The binder covers a surface of helices and loops on a thioredoxin-like fold domain-containing protein from Campylobacterota. A helix presents a proline, a phenylalanine and a glutamate, and nearby loops add an isoleucine, a histidine, another proline and more acidic side chains.

Target sequence: MSLMSKSLSLLLLATLSINASTSQSEVVDYIKNNLVKNSRVKVDKVEVIEKQSIKDGWEVYFVNIHATVQEDANIFDKKVVPETLFVKDGMATNMLLDMKTGDNYKESIRPKLKSDIYSDKHLLAGDKNAEHKVAVFSDPQCPFCQEIVPELYETVKKNPKKIALYYYHLPLESIHPVSLTITKVMLLEQAKGNMDGVIKLYNLQISPEETDETKILAEIKKQFGMSYTVAQINEKKILDAQKEDEEIATKSMISGTPTIYIDGKWDKTREEYKKLLGDREKG

The starting design is a 64-residue minibinder that meets this surface with its strands and loops.

Starting sequence: MQRLIRRLKVKTPKLRFKIPIYEDEDGDLYAYLYSPKGPVLKRKFTDASIDEVIRFVLDVIKER

The predicted pose of the binder on its target:
């Protein structure tokens, strides 16, 4: 998918290079040319999410590549592939290491989270007028989510004026298909105002690969007393909410769990939120 | 239906790994290897002991 290249018209590249968005057009053209080398992949759109300056003339581009992939003669899938590209002076690389600081910019820099994603329905804990907004993207079957998210939730409940916690469902379907159904139950629990129920479901003992919703709902009822039908979890409002969170993650270039942001800035260690509580002066 | 039988945690100088291991009704074992960046692999083992599964996972981690 990332191994496509093809030359574009020099006239087009020169035109875009003259304008203020010249390096953006160069990045877009480079990506489209690389992707067209594979006859089974058609790049439909290169969406620039954000450009940032780093240092010494380096810039990073965060893009979503919208492509149609031919999986079989008659099967075409639409995919969105996130890419990060570092550019300087007509040169591009997908990895940039700072020899002085030891930073790997591929791993340390992300686009900012847009401020328009915070809605009342995503508020899991804390006061919506708290000093700081924390967003978490999570999958209840992810072991690192199971380590981190319950602690984050309890911390916010104890400090509701310091942190408002906004929760976004990001089930990792390829490895935890069971989470697709679990998140539908979580959304129903949230609609009832039972935010503790969302966190309780992190303890569900079930095969990560289970896909039979009747079996999954039976286990949830057995282990937690939550009683829902397949029809209830597949109501339009639940499916729309699940899709909304997926779209937010895609537009934000978020594909892993847990992912935590503090006031729109990526919390890479997933522990920086703790500094909001005990460090009274944020020194 | 798979049930969880072990949660293995392994720390290397580079990364922490978490490896839930499941057993299905036939006695086959499933290991799911995670790094902090996300899942690394999943593998079904037939006719293997838990110790053999653990050793395989440790060898995979060592090569990383």
């Amino acid at each position: 998918m990332s191994l496509m290249s093809k030359s574009l018209s020099l006239l087009l590249l020169a035109t875009l290079s003259i304008n203020a968005s010249t390096s953006q057009s160069e990045v877009v053209d480079y990506i489209k040319n690389n992707l067209v080398k594979n006859s089974r992949v058609k790049v439909d759109k290169v969406e620039v999410i954000e450009k940032q300056s780093i240092k010494d003339g380096w810039e990073v581009y965060f893009v979503n590549i919208h492509a149609t992939v031919q999986e079989d003669a008659n099967i075409f899938d639409k995919k969105v592939v996130p890419e990060t590209l570092f550019v300087k002076d007509g040169m591009a690389t997908n990895m940039l290491l700072d020899m002085k600081t030891g930073d790997n910019y591929k791993e340390s820099i992300r686009p900012k989270l847009k401020s328009d994603i915070y809605s009342d329905k995503h508020l899991l804990a804390g006061d919506k007028n708290a000093e700081h907004k924390v967003a978490v993207f999570s999958d209840p079957q992810c072991p690192f989510c199971q380590e981190i998210v319950p602690e984050l939730y309890e911390t916010v409940k104890k400090n509701p004026k310091k942190i408002a916690l906004y929760y976004y469902h990001l089930p990792l379907e390829s490895i935890h298909p069971v989470s697709l159904t679990i998140t539908k139950v979580m959304l129903l629990e949230q609609a009832k105002g039972n935010m503790d129920g969302v966190i309780k479901l992190y303890n569900l003992q079930i095969s990560p690969e289970e896909t039979d919703e009747t079996k999954i709902l039976a286990e949830i009822k057995k282990q937690f007393g939550m009683s829902y039908t397949v029809a209830q979890i597949n109501e339009k409002k639940i499916l729309d909410a699940q899709k909304e969170d997926e779209e937010i993650a895609t537009k934000s270039m978020i594909s892993g769990t847990p992912t935590i942001y503090i006031d729109g800035k990526w919390d890479k260690t997933r522990e920086e939120y703790k500094k909001l509580l005990g460090d009274r002066e944020k020194g | 239906m798979q049930r969880l039988i072990r949660r293995l945690k392994v720390k290397t100088p580079k990364l922490r790994f978490k490896i839930p291991i499941y057993e299905d009704e036939d006695g086959d074992l499933y290991a799911y290897l995670y790094s902090p960046k996300g899942p690394v692999l999943k593998r079904k083992f037939t006719d293997a002991s838990i110790d053999e599964v653990i050793r395989f996972v440790l060898d995979v981690i060592k090569e990383r």

All structures and outcomes here come from computation, and none has been measured in an experiment. Each round alters the best design so far, called the incumbent, and is judged against it.

Round 1 makes the substitution R7K in the binder's first strand, where Arg7 only grazes the target's Gln205. The change is computed to be neutral, and the incumbent stays. Lys7 finds no lasting partner, so exchanging one positive side chain for another probably matters little at this edge.

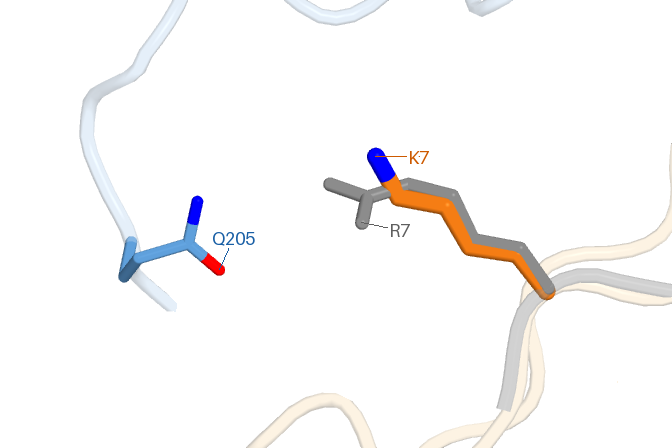
R7K is shown beside the target's Gln205, with the old side chain gray, the new one orange and the target's residues blue. In every panel, a dashed line is a polar contact in that particular model; the discussion ignores those that don't recur across predictions.

Round 2 tries Y22W in the second strand, where the binder's Tyr22 rests on the target's Pro208. The substitution is expected to reduce affinity and is dropped. Trp22 spreads over the target's Ile206, Ser207 and Pro208, but the binder's Lys18, Pro20 and Tyr32 each lose some packing. The larger ring may shift the rest of the binder.

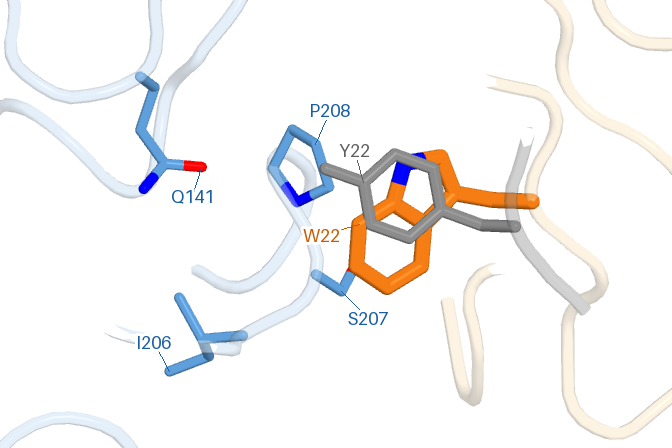
Y22W is shown with the target's Gln141, Ile206, Ser207 and Pro208.

Also in the second strand, the binder's Lys18 lies across the target's Pro143, Phe144 and Glu147 and forms a salt bridge with that glutamate. Round 3 introduces K18W, which is predicted to destabilize the complex severely. The variant cannot be placed reliably on the target and is discarded. Lost charge and added bulk are both plausible causes.

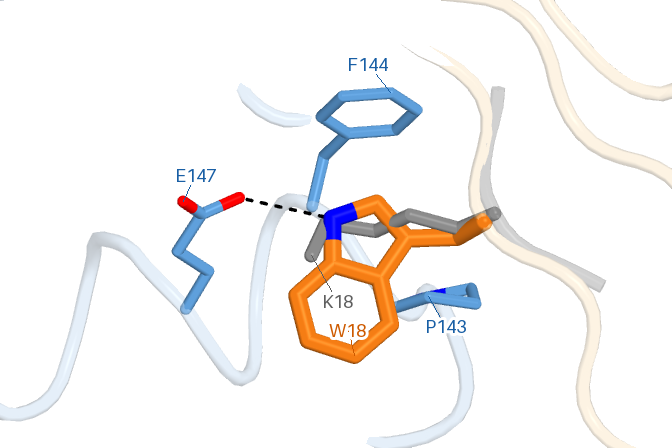
K18W is shown with the target's Pro143, Phe144 and Glu147.

Round 4 replaces the same bridging lysine with a smaller ring, K18F. This is computed to be unfavorable, so Lys18 stays. Phe18 touches the same target residues, and the binder's Arg7 gains a hydrogen bond to the target's Gln146, but the salt bridge is gone. A ring can apparently mimic the packing of lysine's hydrocarbon stem without making up for its charged tip.

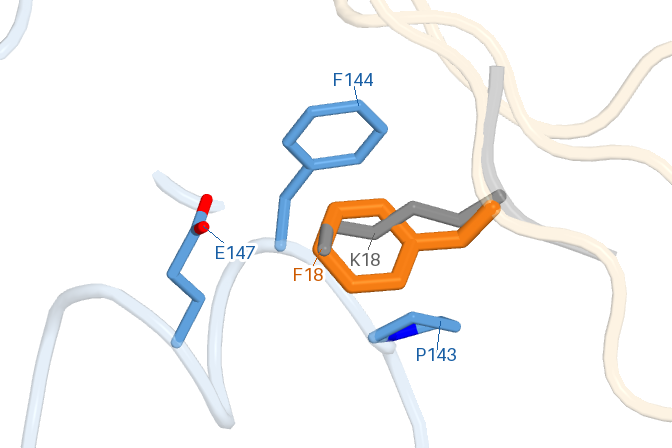
K18F appears beside the target's Pro143, Phe144 and Glu147.

Round 5 combines K18F with Y32F and K42V. The binder's Tyr32, in the third strand, contacts the target's Ile175 and Pro208 and hydrogen-bonds to Glu209. Its Lys42, in the fourth, leans on that isoleucine and pairs with that glutamate. The set is expected to reduce affinity sharply and is rejected. No dependable pose emerges. Removing positive charge opposite both Glu147 and Glu209 may be responsible, though the effects cannot be separated.

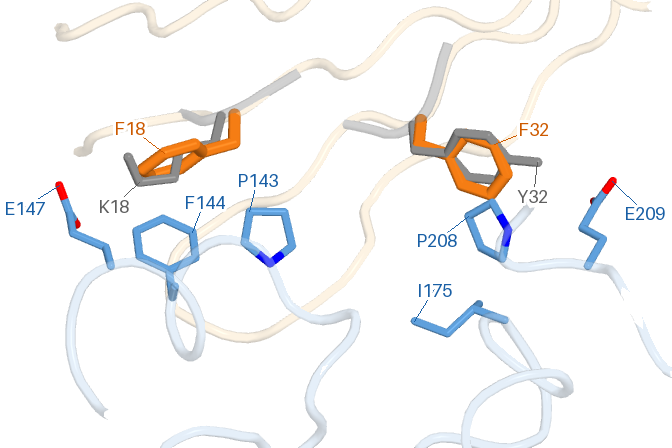
K18F and Y32F are shown with the target's Pro143, Phe144, Glu147, Ile175, Pro208 and Glu209.

Round 6 makes Q2R near the binder's amino terminus, where Gln2 sits in a loop against the target's Ser207. The substitution is predicted to stabilize the complex and enters the incumbent. Arg2 keeps the serine contact and reaches the target's Glu209 to form a salt bridge. Its length and positive charge probably suit this acidic loop.

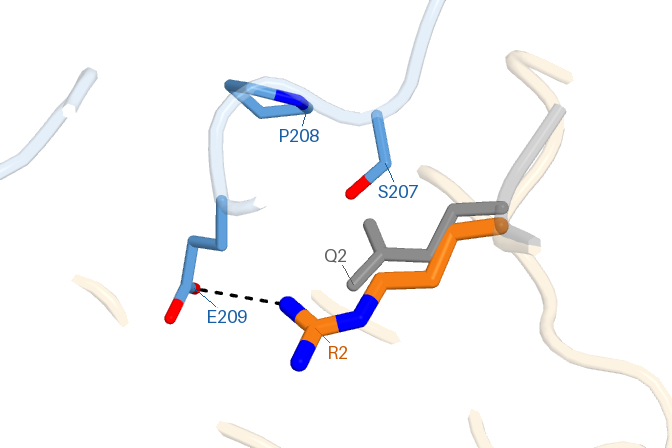
Q2R is shown with the target's Ser207, Pro208 and Glu209.

With Arg2 in place, round 7 returns to Y22W, replacing the tyrosine on the target's Pro208. The result is computed to be unfavorable, and Tyr22 remains. Trp22 again extends to the target's Ile206 and Ser207, while the binder's Pro39 leaves the target's Leu172 and its Lys42 loses a hydrogen bond to the target's Ser174 backbone. Local gains again seem to cost fit elsewhere.

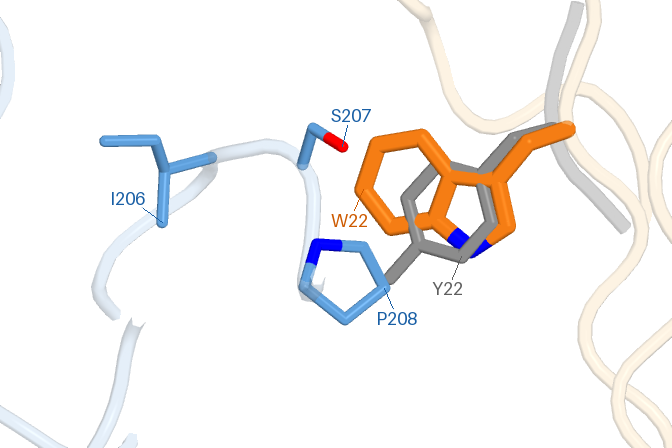
Y22W appears beside the target's Ile206, Ser207 and Pro208.

Round 8 brings Y32H, P36Y and P39F together. The binder's Tyr32 spans the target's Ile175, Pro208 and Glu209. Its Pro36, in a loop, touches the target's Phe144 and makes a backbone hydrogen bond to Arg270, while its Pro39, in the fourth strand, meets the target's Leu172 and Ile175. The combination is expected to enhance affinity, and all three substitutions are carried forward.

Tyr36 keeps the proline's contacts, adds the target's Ile148 and hydrogen-bonds to the backbone of Thr269. His32 retains only Pro208 and Phe39 only Ile175, whose backbone gains a hydrogen bond from the binder's Lys42. The reach of Tyr36 is an attractive explanation, but this round alone cannot assign credit.

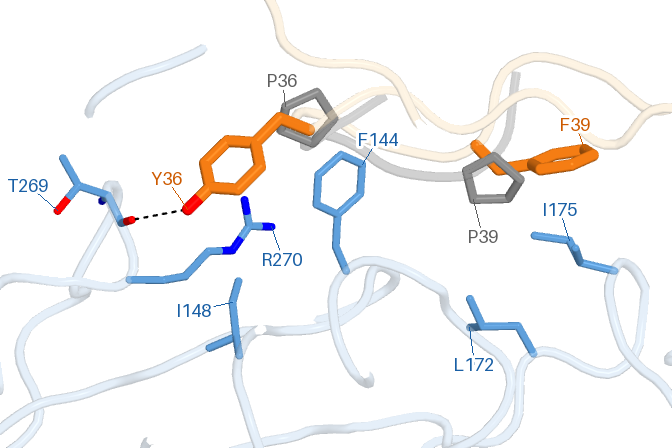
P36Y and P39F are shown with the target's Phe144, Ile148, Leu172, Ile175, Thr269 and Arg270.

Round 9 applies Y22W to the new incumbent, whose Tyr22 still lies on the target's Pro208. Predicted affinity is essentially unchanged, and the substitution is not adopted. Trp22 now contacts only that proline, while the binder's Lys42 trades its hydrogen bond to the target's Ile175 for packing against Glu209. The larger ring seems to offer nothing beyond tyrosine.

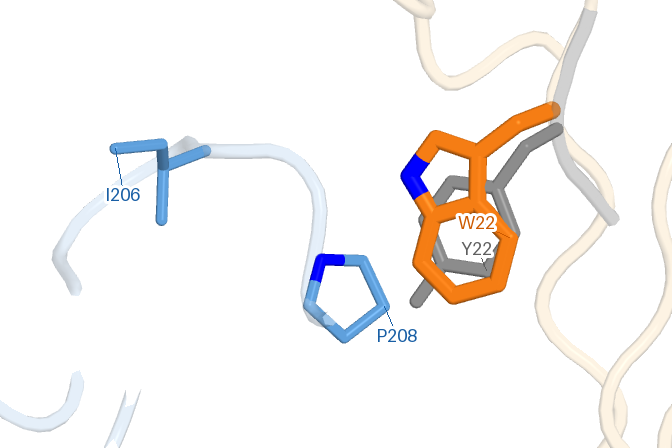
Y22W is drawn with the target's Ile206 and Pro208.

Round 10 joins R16A to K18F and Y22W. The binder's Arg16, in the second strand, touches the target's Phe144 and, like Lys18, pairs with Glu147, while Tyr22 covers the target's Pro208. The trio is computed to be strongly unfavorable and is set aside. The new side chains keep the local packing but lose the salt bridges, and the binder's Arg2, Tyr36 and Lys42 also lose contacts. New links from its Lys9 and Arg7 to the target's Glu147 and Gln146, respectively, apparently cannot compensate.

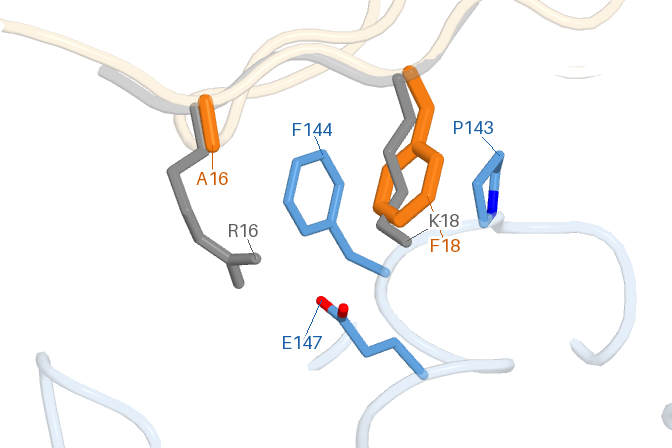
K18F and R16A are shown with the target's Pro143, Phe144 and Glu147.

Round 11 makes K18F alone, at the lysine paired with the target's Glu147. It is predicted to destabilize the complex, and the incumbent stands. Phe18 covers the target's Pro143, Phe144 and Glu147 with no changes elsewhere, which points more directly to the missing salt bridge as the cause.

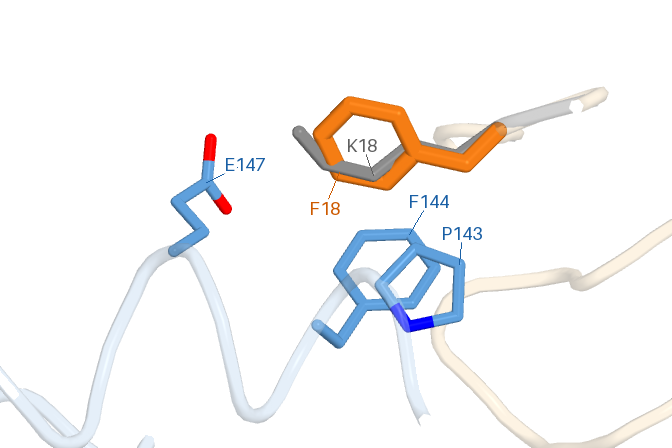
K18F is drawn against the target's Pro143, Phe144 and Glu147.

Round 12 tests Y36S, at the binder tyrosine that contacts the target's Phe144, Ile148, Thr269 and Arg270. Serine is expected to reduce affinity, so tyrosine is kept. Ser36 holds on to Phe144 and Arg270 but reaches neither Ile148 nor the Thr269 backbone. This single substitution supports the idea that the ring, its hydroxyl or both contributed in round 8.

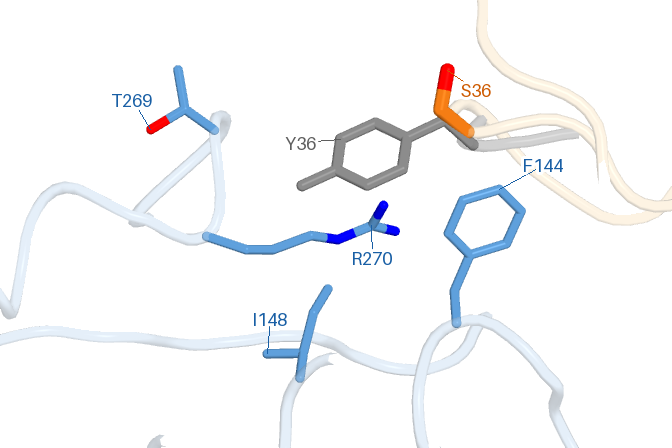
Y36S is shown with the target's Phe144, Ile148, Thr269 and Arg270.

Round 13 introduces M1L, S35N and K42I. The binder's Met1 skims the target's Ser207 and Glu210, and its Ser35, in the third strand, brushes the target's Phe144. Lys42 bonds to the target's backbone at Ser174 and Ile175 and pairs with Glu209. Together the changes are predicted to destabilize the complex greatly, and none is kept. Without a trustworthy pose, contacts cannot explain the result, though Lys42 had the most to lose.

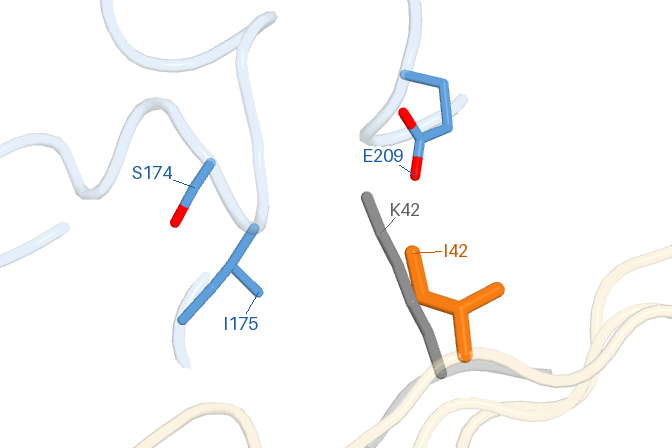
K42I is shown with the variant laid onto the earlier design's pose, beside the target's Ser174, Ile175 and Glu209.

Round 14 combines K18M, S35I and K37N. The binder's Lys18 pairs with the target's Glu147, Ser35 lies at the fringe of the target's Phe144, and the binder's loop residue Lys37 pairs with the target's Glu107. This variant is computed to be highly unfavorable and is discarded. Met18 preserves the packing, Ile35 stays marginal, and Asn37 hydrogen-bonds to the target's Arg270. The binder's Arg7 and Lys9 gain the links seen in round 10, while its Arg2 and Lys42 lose contacts. Giving up the lysine salt bridges is a likely cost.

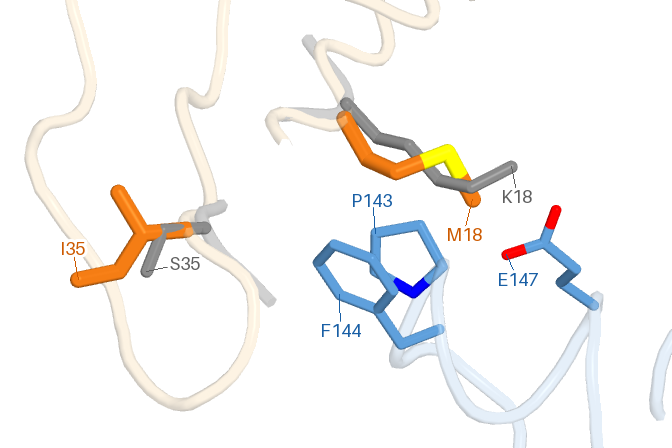
K18M and S35I appear with the target's Pro143, Phe144 and Glu147.

Round 15 makes R16S, K18F and K42I, replacing binder residues that pair with the target's Glu147 and Glu209. The set is expected to reduce affinity drastically, and the incumbent is retained. The binder's placement is too uncertain to read contacts from, but the outcome fits a need for positive charge opposite these glutamates.

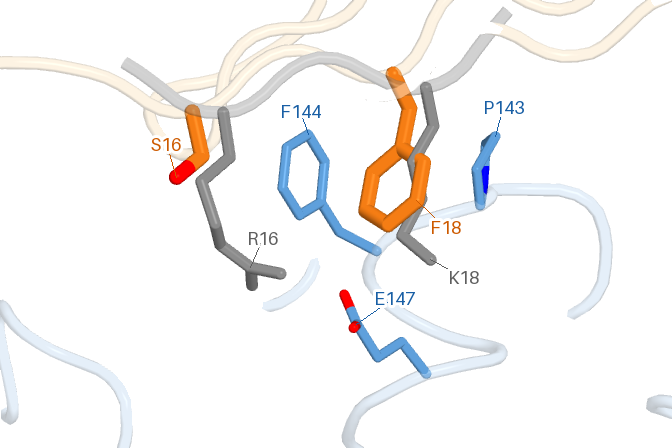
K18F and R16S are shown with the target's Pro143, Phe144 and Glu147.

Round 16 makes H32F, where the binder's His32 touches only the target's Pro208. The substitution is computed to be favorable and is adopted. Phe32 lies against both Pro208 and Glu209. Its larger, less polar ring probably fits better against the proline and the glutamate's hydrocarbon stem.

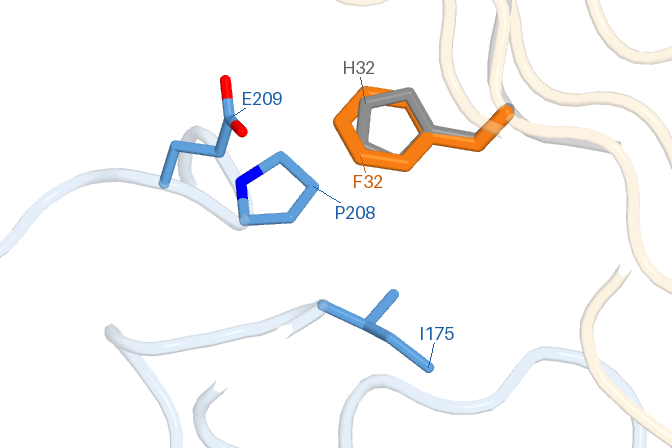
H32F is shown with the target's Ile175, Pro208 and Glu209.

This last incumbent is the best design overall. Relative to the start it carries Q2R, Y32F, P36Y and P39F, which together are expected to enhance affinity greatly.

Final sequence: MRRLIRRLKVKTPKLRFKIPIYEDEDGDLYAFLYSYKGFVLKRKFTDASIDEVIRFVLDVIKER

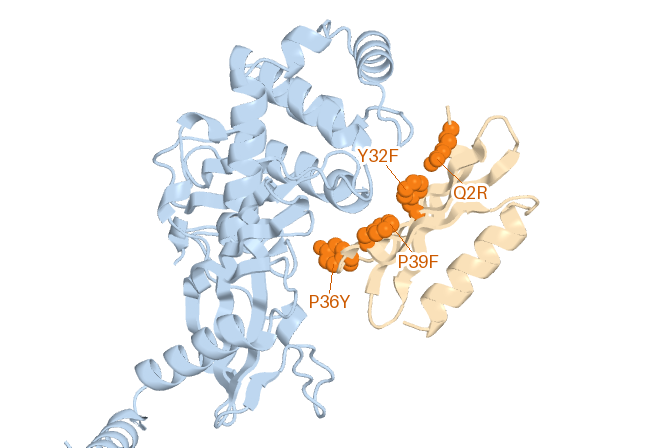
The whole final complex is shown with the target pale blue, the binder pale orange and the side chains that differ from the start as orange spheres.

Against this target, the predictions favor aromatic packing flanked by long, positively charged side chains. The binder's Arg16 and Lys18 pair with the target's Glu147, and its Arg2 and Lys42 pair with the target's Glu209. Single substitutions support Arg2 and Lys18, whereas Arg16 and Lys42 change only in combinations.

Among the binder's rings, position 36 favors tyrosine, which reaches the target's Ile148 and Thr269, and position 32 favors phenylalanine over histidine beside the target's Pro208. The binder's Tyr34, never varied, lies on the target's Pro143, Phe144 and Ile175 and hydrogen-bonds to His176. Its Phe39, never tested alone, also covers Ile175. The predictions argue against trading salt bridges for uncharged packing, shortening Tyr36 to serine, or enlarging Tyr22 to tryptophan, which is neutral at best.